# Edits to a minibinder against phosphocarrier protein HPr

The target was the phosphocarrier protein HPr from a Chloroflexota bacterium.

Target sequence: MASIDLTVRNPSGLHARPAARFVQAAGRFSSKITVENLDREGSPSIDAKSILLVMTIGVGKGDRIRITALGDDAEPALEALREAVESGLGEPVGT

Starting binder sequence: QKFSKKEIKKLLKRLIKEARKRAKKKKDKKSKKEEYNDFKKAVDLIFYFEVKGVSPDKQAEFLDNLDNNEKAIKEGKKFLKSL

A model of the two together, with the target as the first chain:
């Protein structure tokens, strides 16, 4: 089991199009992948492969998230999700 | 993943609460209204995906053009009202 903490910097956070892109990236891997909002008290850790659940944890610009992966491809899964988040999930991020 | 009607009602309540929270973070009344409306359009569209069984790949295409998917958004809204 491996995890990473990231700051979400795109304007929409994990909402609509960015949420769909996050879910698509997570879906490429066989590992069980969960995400939680570290800046929301009591945030559940939810299935990162469900766009509906991803939108329920209210991740906005500037929020920190924890992505956890369990499985044979956990490390490449986390690296793919780090790259997707840091690239802005299809939205511009600050330079 | 499929959700029961009861689960959909619970998730919808959570999503509306999130939409209101995101809108409250905006400074002026116009920005608050725009944030809520944009969030709600996405919610309606996501539930349209649930009703029609839209694949994840096509979901991204629909969400690319929220303003051009009025018919799908209306169908999602109609489904949510039927709950």
């Amino acid at each position: 089991m491996a995890s990473i903490d990231l700051t979400v910097r795109n304007p929409s956070g994990l909402h609509a199009r960015p949420a769909a892109r996050f879910v698509q990236a997570a879906g490429r891997f066989s590992s069980k992948i969960t995400v939680e909002n570290l800046d929301r008290e009591g945030s559940p850790s939810i299935d990162a492969k469900s766009i509906l659940l991803v939108m329920t944890i209210g991740v906005g610009k500037g929020d920190r998230i924890r992505i956890t992966a369990l499985g044979d491809d956990a490390e490449p899964a986390l690296e793919a999700l780090r790259e997707a988040v840091e690239s802005g999930l299809g939205e511009p991020v600050g330079t | 993943q499929k959700f029961s009607k009861k689960e959909i009602k619970k998730l919808l309540k959570r999503l509306i609460k999130e939409a209101r929270k995101r809108a409250k973070k905006k400074k002026d009344k116009k920005s608050k209204k725009e944030e809520y409306n944009d969030f709600k359009k996405a919610v309606d569209l996501i539930f349209y995906f649930e009703v029609k069984g839209v694949s994840p790949d096509k979901q991204a295409e629909f969400l690319d053009n929220l303003d051009n998917n009025e018919k799908a958004i209306k169908e999602g809204k109609k489904f949510l009202k039927s709950l």

All structures and outcomes were predicted rather than measured, and real binding may differ.

## Step 1: V43I

The binder's Val43, in helix 2, grazed target Met55. Following V43I, the binder was predicted to bind much more strongly, and it became the baseline. Ile43 made no persistent contact with HPr, so the contacts did not explain the gain; the larger side chain may have improved the binder's internal packing.

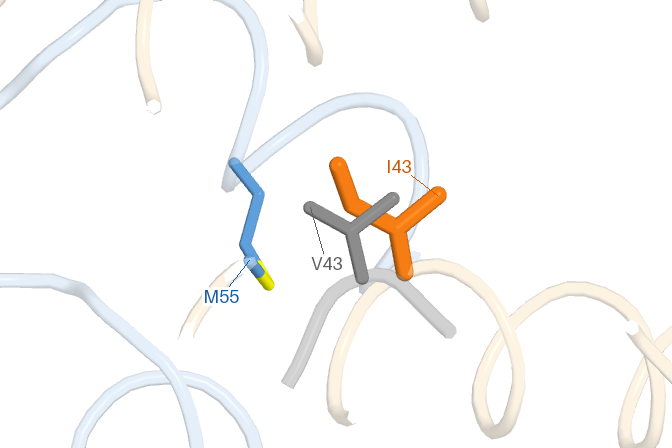
V43I near target Met55, with the old side chain in gray, the new one in orange and the target residue in blue. Only one of the repeated predictions is pictured each time, with dashes for its possible hydrogen bonds; the text counts only contacts that most of the models share.

## Step 2: F3Y/R22N/E50D/D64S

The binder's Phe3 lay against target Leu52 and Leu53, while Glu50 brushed the former. Its Arg22 touched target His15 and hydrogen-bonded to the Ser12 backbone, and its Asp64 met target Arg17 and Arg21. The edits rendered the binder far less potent in the prediction. No reliable pose emerged to show which was responsible.

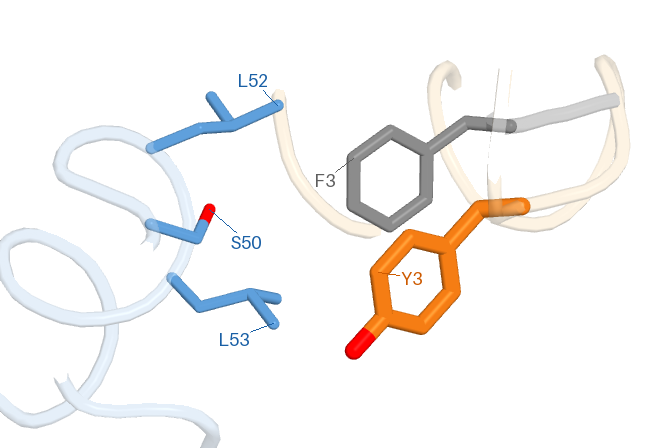
F3Y laid onto the baseline pose, beside target Ser50, Leu52 and Leu53.

## Step 3: E18L/A42E

The binder's Glu18, in helix 1, formed a salt bridge with target Arg40, and its Ala42, in helix 2, only just reached target Ala16 and Met55. E18L/A42E within the binding region favored predicted binding and was carried forward. Leu18 settled against target Thr56 and Gly58, while Glu42 hydrogen-bonded to target His15 and rested on Ala16. Added nonpolar packing and a new polar bond plausibly outweighed the lost salt bridge, although neither edit was tested alone.

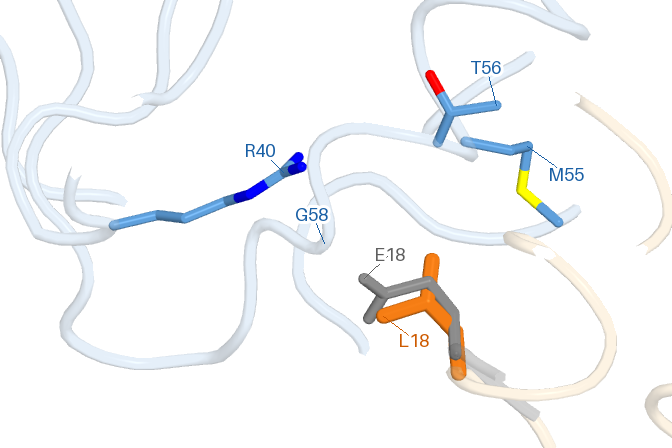
E18L with target Arg40, Met55, Thr56 and Gly58.

## Step 4: K41R/F47I

In binder helix 2, Lys41 had no lasting contact with HPr, whereas Phe47 leaned on target Leu52. As a result of K41R/F47I, predicted affinity decreased sharply, and the baseline stood. Arg41 stayed off the interface and Ile47 still reached target Leu52, but binder Asp64 stopped packing against target Arg17. Isoleucine may have filled the ring's space poorly, though a cost from K41R remained possible.

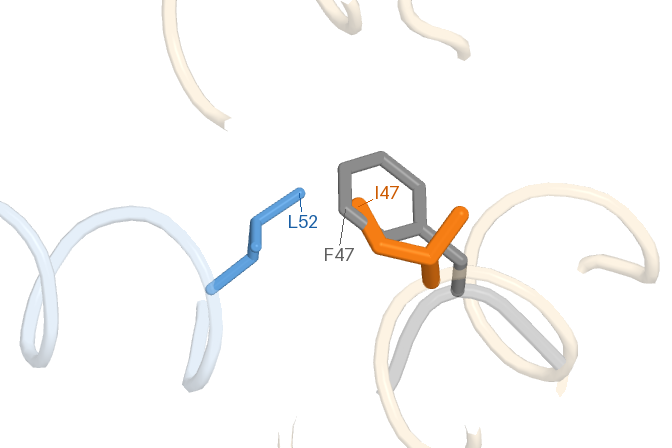
F47I beside target Leu52.

## Step 5: L15F/E50R

The binder's Leu15, in helix 1, sat against target Met55 and Thr56, and its Glu50 against target Leu52. Modelled binding after L15F/E50R deteriorated greatly, and both edits were dropped. The binder could not be placed reliably; crowding by the ring and the reversed charge were both possible causes.

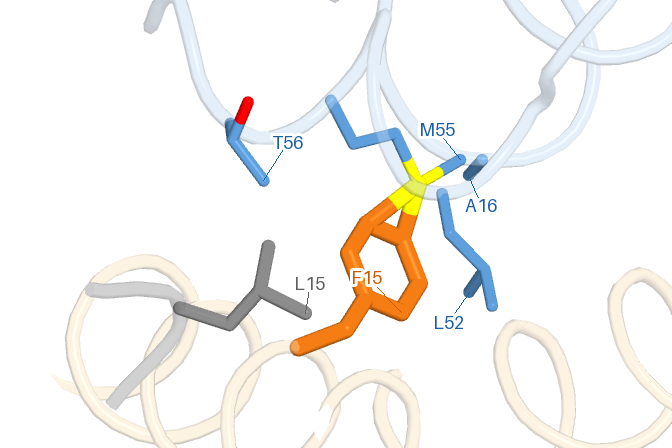
L15F with target Ala16, Leu52, Met55 and Thr56.

## Step 6: F39S/F47G

In binder helix 2, Phe39 covered target His15 and Met55, and Phe47 met target Leu52. Following F39S/F47G, the binder was expected to bind much more weakly. Neither small residue held a target contact, and binder Glu42 lost its hydrogen bond to target His15. The loss of nonpolar surface was a likely cause, and glycine may also have loosened the helix.

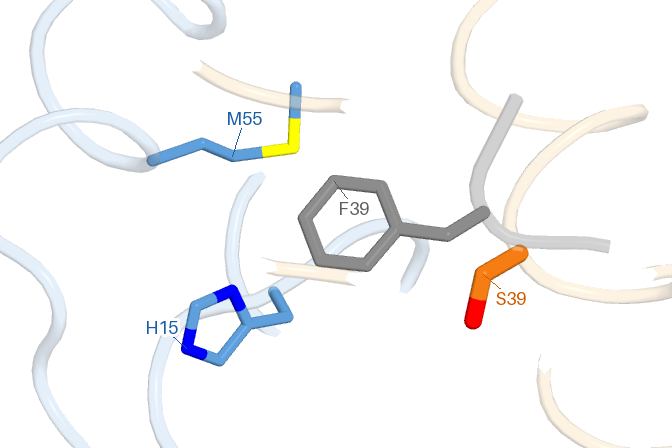
F39S beside target His15 and Met55.

## Step 7: Q1Y

Gln1, at the binder's amino terminus, had no stable partner on HPr. Q1Y rendered the binder far less potent in the model and was discarded. Tyr1 also found no partner, while the salt bridge between binder Asp64 and target Arg17 disappeared. Nothing at the edited site explained so large a loss.

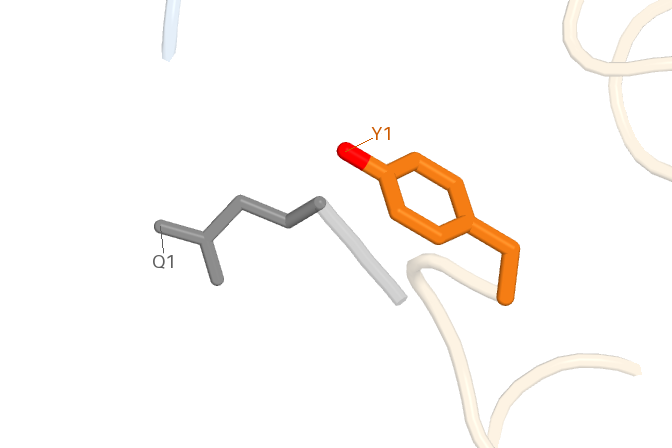
Q1Y with the old binder laid onto the new pose and no target residue close enough to draw.

## Step 8: K21E

The binder's Lys21, in helix 1, made no sustained target contact. K21E had an essentially neutral influence on predicted binding and was not retained. Glu21 formed a salt bridge with target Arg40, but such pairs often barely repay the cost of shedding water, which may have applied here.

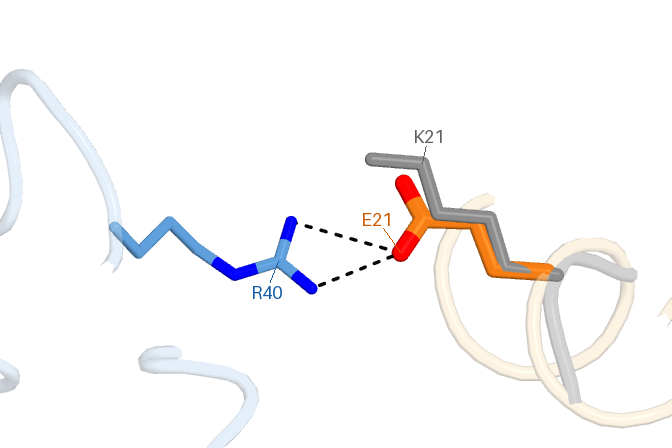
K21E beside target Arg40.

## Step 9: K13L

Lys13, also in binder helix 1, did not engage HPr. After K13L, computed affinity roughly held, and the baseline was unchanged. Leu13 likewise stayed clear of the target, so its nonpolar surface presumably had nothing there to bury against.

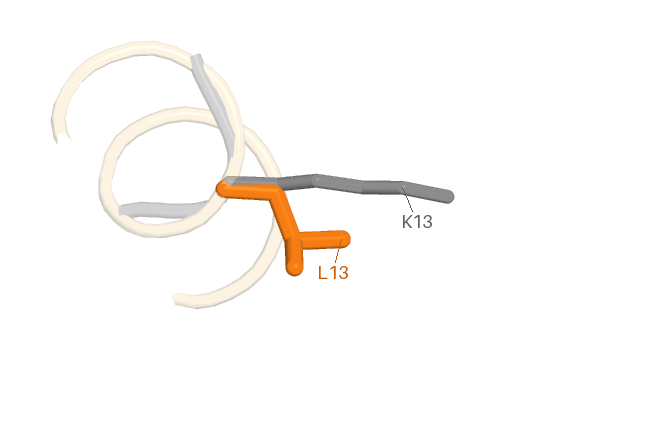
K13L, with no target residue near enough to show.

## Step 10: F3I/L11R/R22H/E50Q

The binder's Phe3 and Leu11 shared target Leu52 and Leu53, with Glu50 also touching the former. Its Arg22 lay against target His15 and hydrogen-bonded to the backbones of Ser12 and Val59. Predicted binding after these edits deteriorated severely. No dependable pose was obtained, though placing a charged arginine beside two target leucines was one plausible liability.

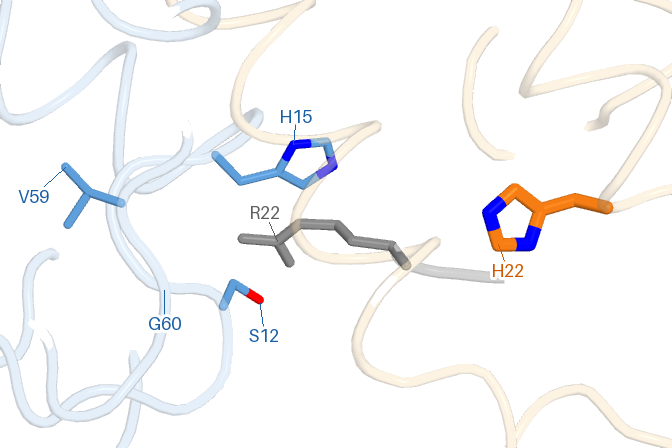
R22H laid onto the baseline pose, with target Ser12, His15, Val59 and Gly60.

## Step 11: R14F/F39Q/E42N/Q59K

The binder's Arg14 hydrogen-bonded to the backbone of target Thr56, its Phe39 and Glu42 both engaged target His15, and its Gln59 skimmed target Ala20, Val23 and Ile51. Following the edits, the binder was predicted to bind far more weakly. Its placement was uncertain, so disruption of the hydrogen bonds from binder Arg14 and Glu42 could only be suspected.

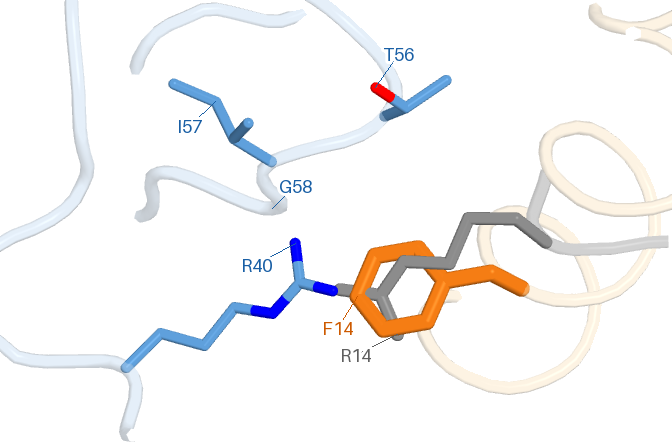
R14F laid onto the baseline pose, with target Arg40, Thr56, Ile57 and Gly58.

## Step 12: K2P/L11I/F39Q/I46L

The binder's Lys2 lay in a loop off the interface. Its Leu11 touched target Leu52 and Leu53, its Phe39 target His15 and Met55, and its Ile46 target Ile51, Leu52 and Met55. The edits rendered the binder more potent in the prediction, and all four entered the baseline.

Pro2 made no contact, Ile11 and Leu46 kept their predecessors' partners, and Gln39 retained only target His15. A ring at binder position 39 was therefore dispensable in this setting. The gain may have come from a better fit of the aliphatic side chains to the same hydrophobic patch.

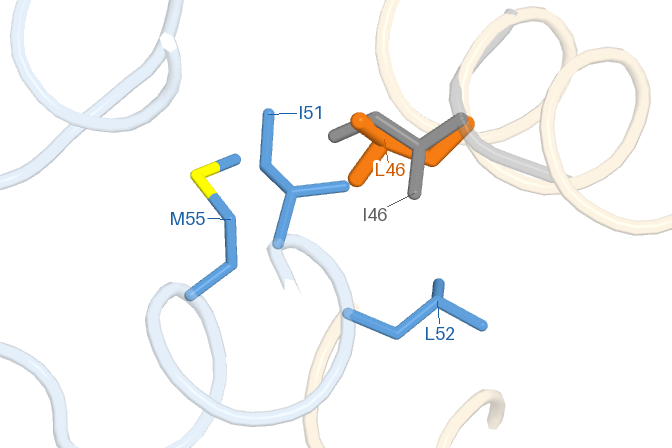
I46L against target Ile51, Leu52 and Met55.

## Step 13: D44Y

The binder's Asp44, in helix 2, had no regular contact with HPr. D44Y had little influence on modelled binding and was not kept. Tyr44 did not engage the target either, which probably explained the tolerance.

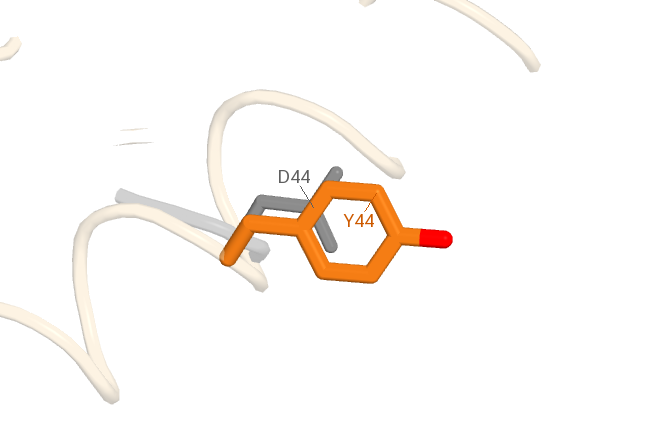
D44Y, with no target residue within drawing distance.

## Step 14: L15E/R22F/Q59R/D64W

The binder's Leu15 touched target Met55 and Thr56, and its Arg22 target His15. In helix 3, Gln59 grazed HPr and Asp64 formed a salt bridge with target Arg17. As a result of the edits, expected affinity decreased steeply.

The binder adopted a different pose, in which Glu15 hydrogen-bonded to target His15 and the Ala16 backbone. Its Phe22 met target Glu91, its Arg59 bonded to the backbone of target Lys49, and its Trp64 had no partner. A charge at a nonpolar contact, together with the lost salt bridge, may have displaced it.

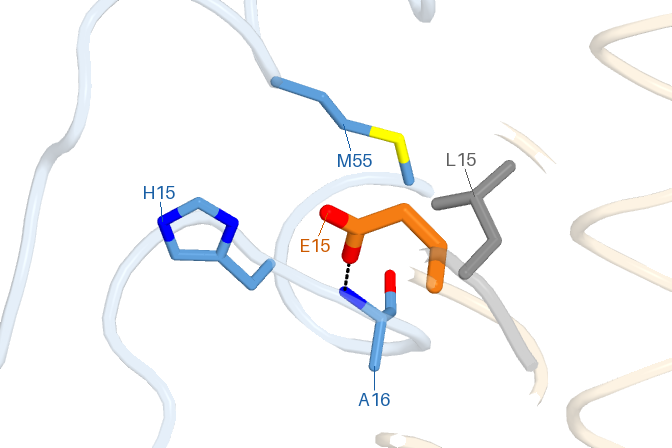
L15E with target His15, Ala16 and Met55, the old binder laid onto the new pose.

## Step 15: F47I/K74E

The binder's Phe47 rested on target Leu52, while Lys74, in helix 4, lay outside the interface. Computed binding after F47I/K74E deteriorated. Glu74 made no contact and Ile47 still touched target Leu52, but binder Phe3 lost its hold on that leucine. As in step 4, removing the ring may have unsettled the surrounding packing.

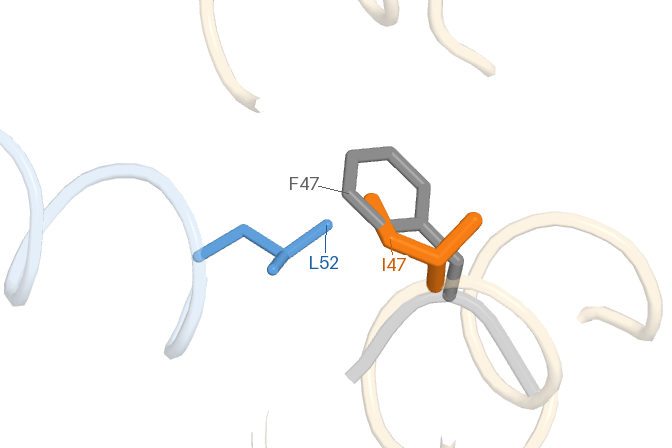
F47I next to target Leu52.

## Step 16: I11L/R14Q/E42S/Y48F

The binder's Ile11 lay against target Leu52 and Leu53, and its Tyr48 was uninvolved. Its Arg14 and Glu42 hydrogen-bonded to target Thr56 and His15, respectively. Following the edits, the binder was modelled as binding much more weakly. Its Leu11, Gln14 and Ser42 made only glancing contacts, and Phe48 none. Both hydrogen bonds were lost, probably because the shorter side chains fell short of their partners, and this may have driven the decline.

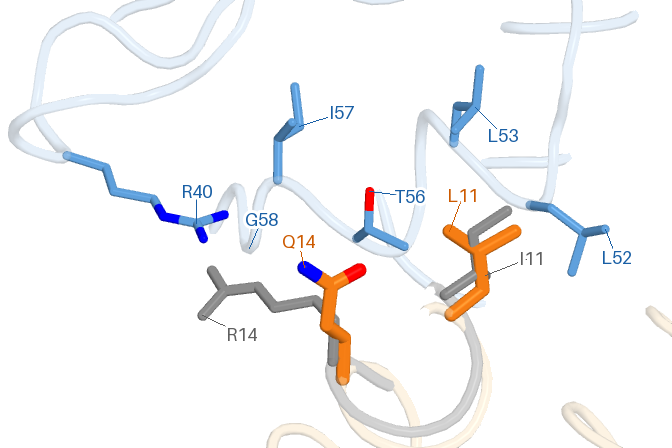
R14Q and I11L with target Arg40, Leu52, Leu53, Thr56, Ile57 and Gly58.

## Step 17: K21E/F47I

The binder's Lys21 had no target partner, and its Phe47 touched target Leu52. K21E/F47I was predicted to render the binder less potent. Glu21 again paired with target Arg40 and Ile47 still met target Leu52, but binder Leu46 lost contact with that leucine. Because K21E alone had been neutral on an earlier baseline, F47I was the likelier cause.

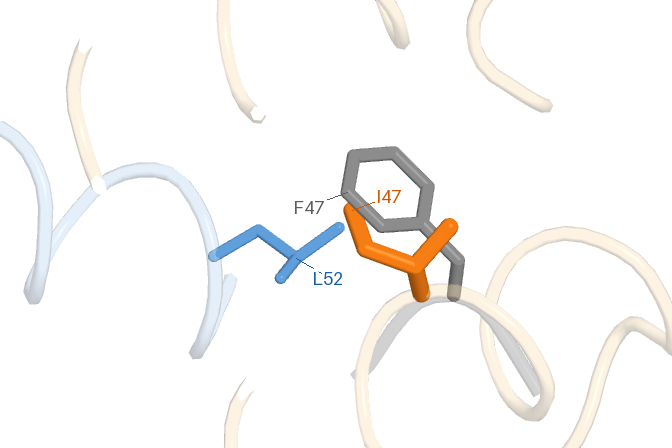
F47I shown with target Leu52.

## Step 18: L46I

The binder's Leu46, in helix 2, nestled against target Ile51, Leu52 and Met55. The reversion L46I within the binding region disfavored predicted binding, so leucine was kept. Ile46 touched the same residues, but binder Ile11 lost contact with target Leu53. Leucine's shape, or its greater helix propensity, probably suited the site better, suggesting that I46L had contributed to the gain in step 12.

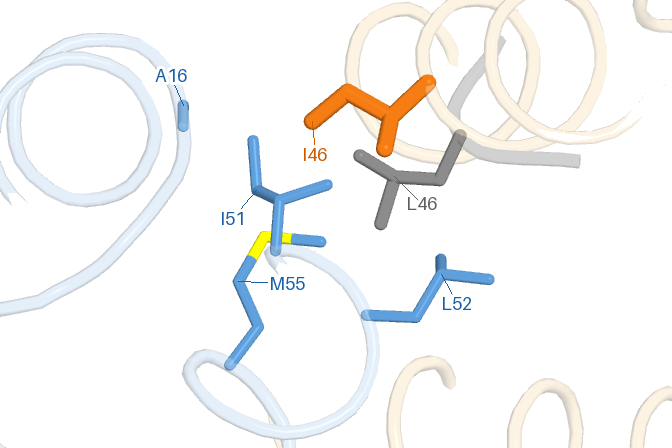
L46I with target Ala16, Ile51, Leu52 and Met55.

## The resulting design and the preferences of HPr

The best design came from step 12 and carried K2P/L11I/E18L/F39Q/A42E/V43I/I46L. It was predicted to bind far better than the starting binder, with a confidently modelled interface.

Final binder sequence: QPFSKKEIKKILKRLIKLARKRAKKKKDKKSKKEEYNDQKKEIDLLFYFEVKGVSPDKQAEFLDNLDNNEKAIKEGKKFLKSL

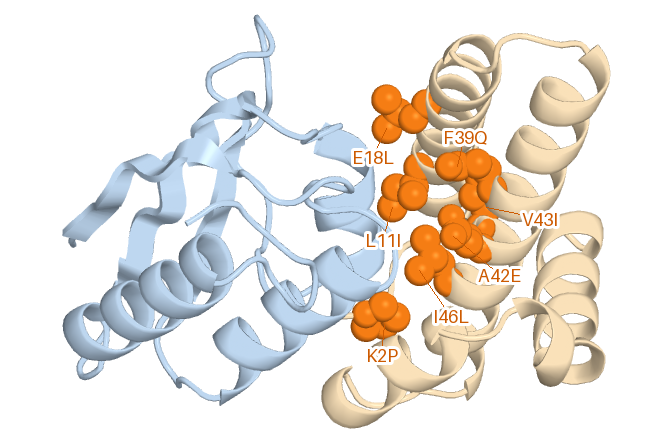
The whole final complex, with the target in pale blue, the binder in pale orange and side chains that differ from the start as orange spheres.

The predictions favored a closely fitted nonpolar cover over target Ile51, Leu52, Leu53, Met55 and Thr56, supplied by binder Phe3, Ile11, Leu15, Leu18, Leu46 and Phe47. Shape appeared to matter: leucine was preferred to isoleucine at binder position 46 and, less directly shown, phenylalanine to isoleucine at 47. Isoleucine was strongly preferred to valine at 43 despite making no lasting target contact.

Around this patch, the favored binder placed Glu42, Gln39 and Arg22 at target His15, Arg14 at the backbone of target Thr56, and the acidic Asp64 opposite target Arg17. In helix 3, its Pro56 and Asp57 met target Gln24, and its Leu63 target Ala16.

The predictions disfavored variants that put charge into the nonpolar cover, removed the ring at binder position 47 or shortened the hydrogen-bonding side chains at 14 and 42, although these edits always came with others. An added salt bridge to target Arg40 brought no predicted benefit, and positions off the interface were not always free to change, as Q1Y showed.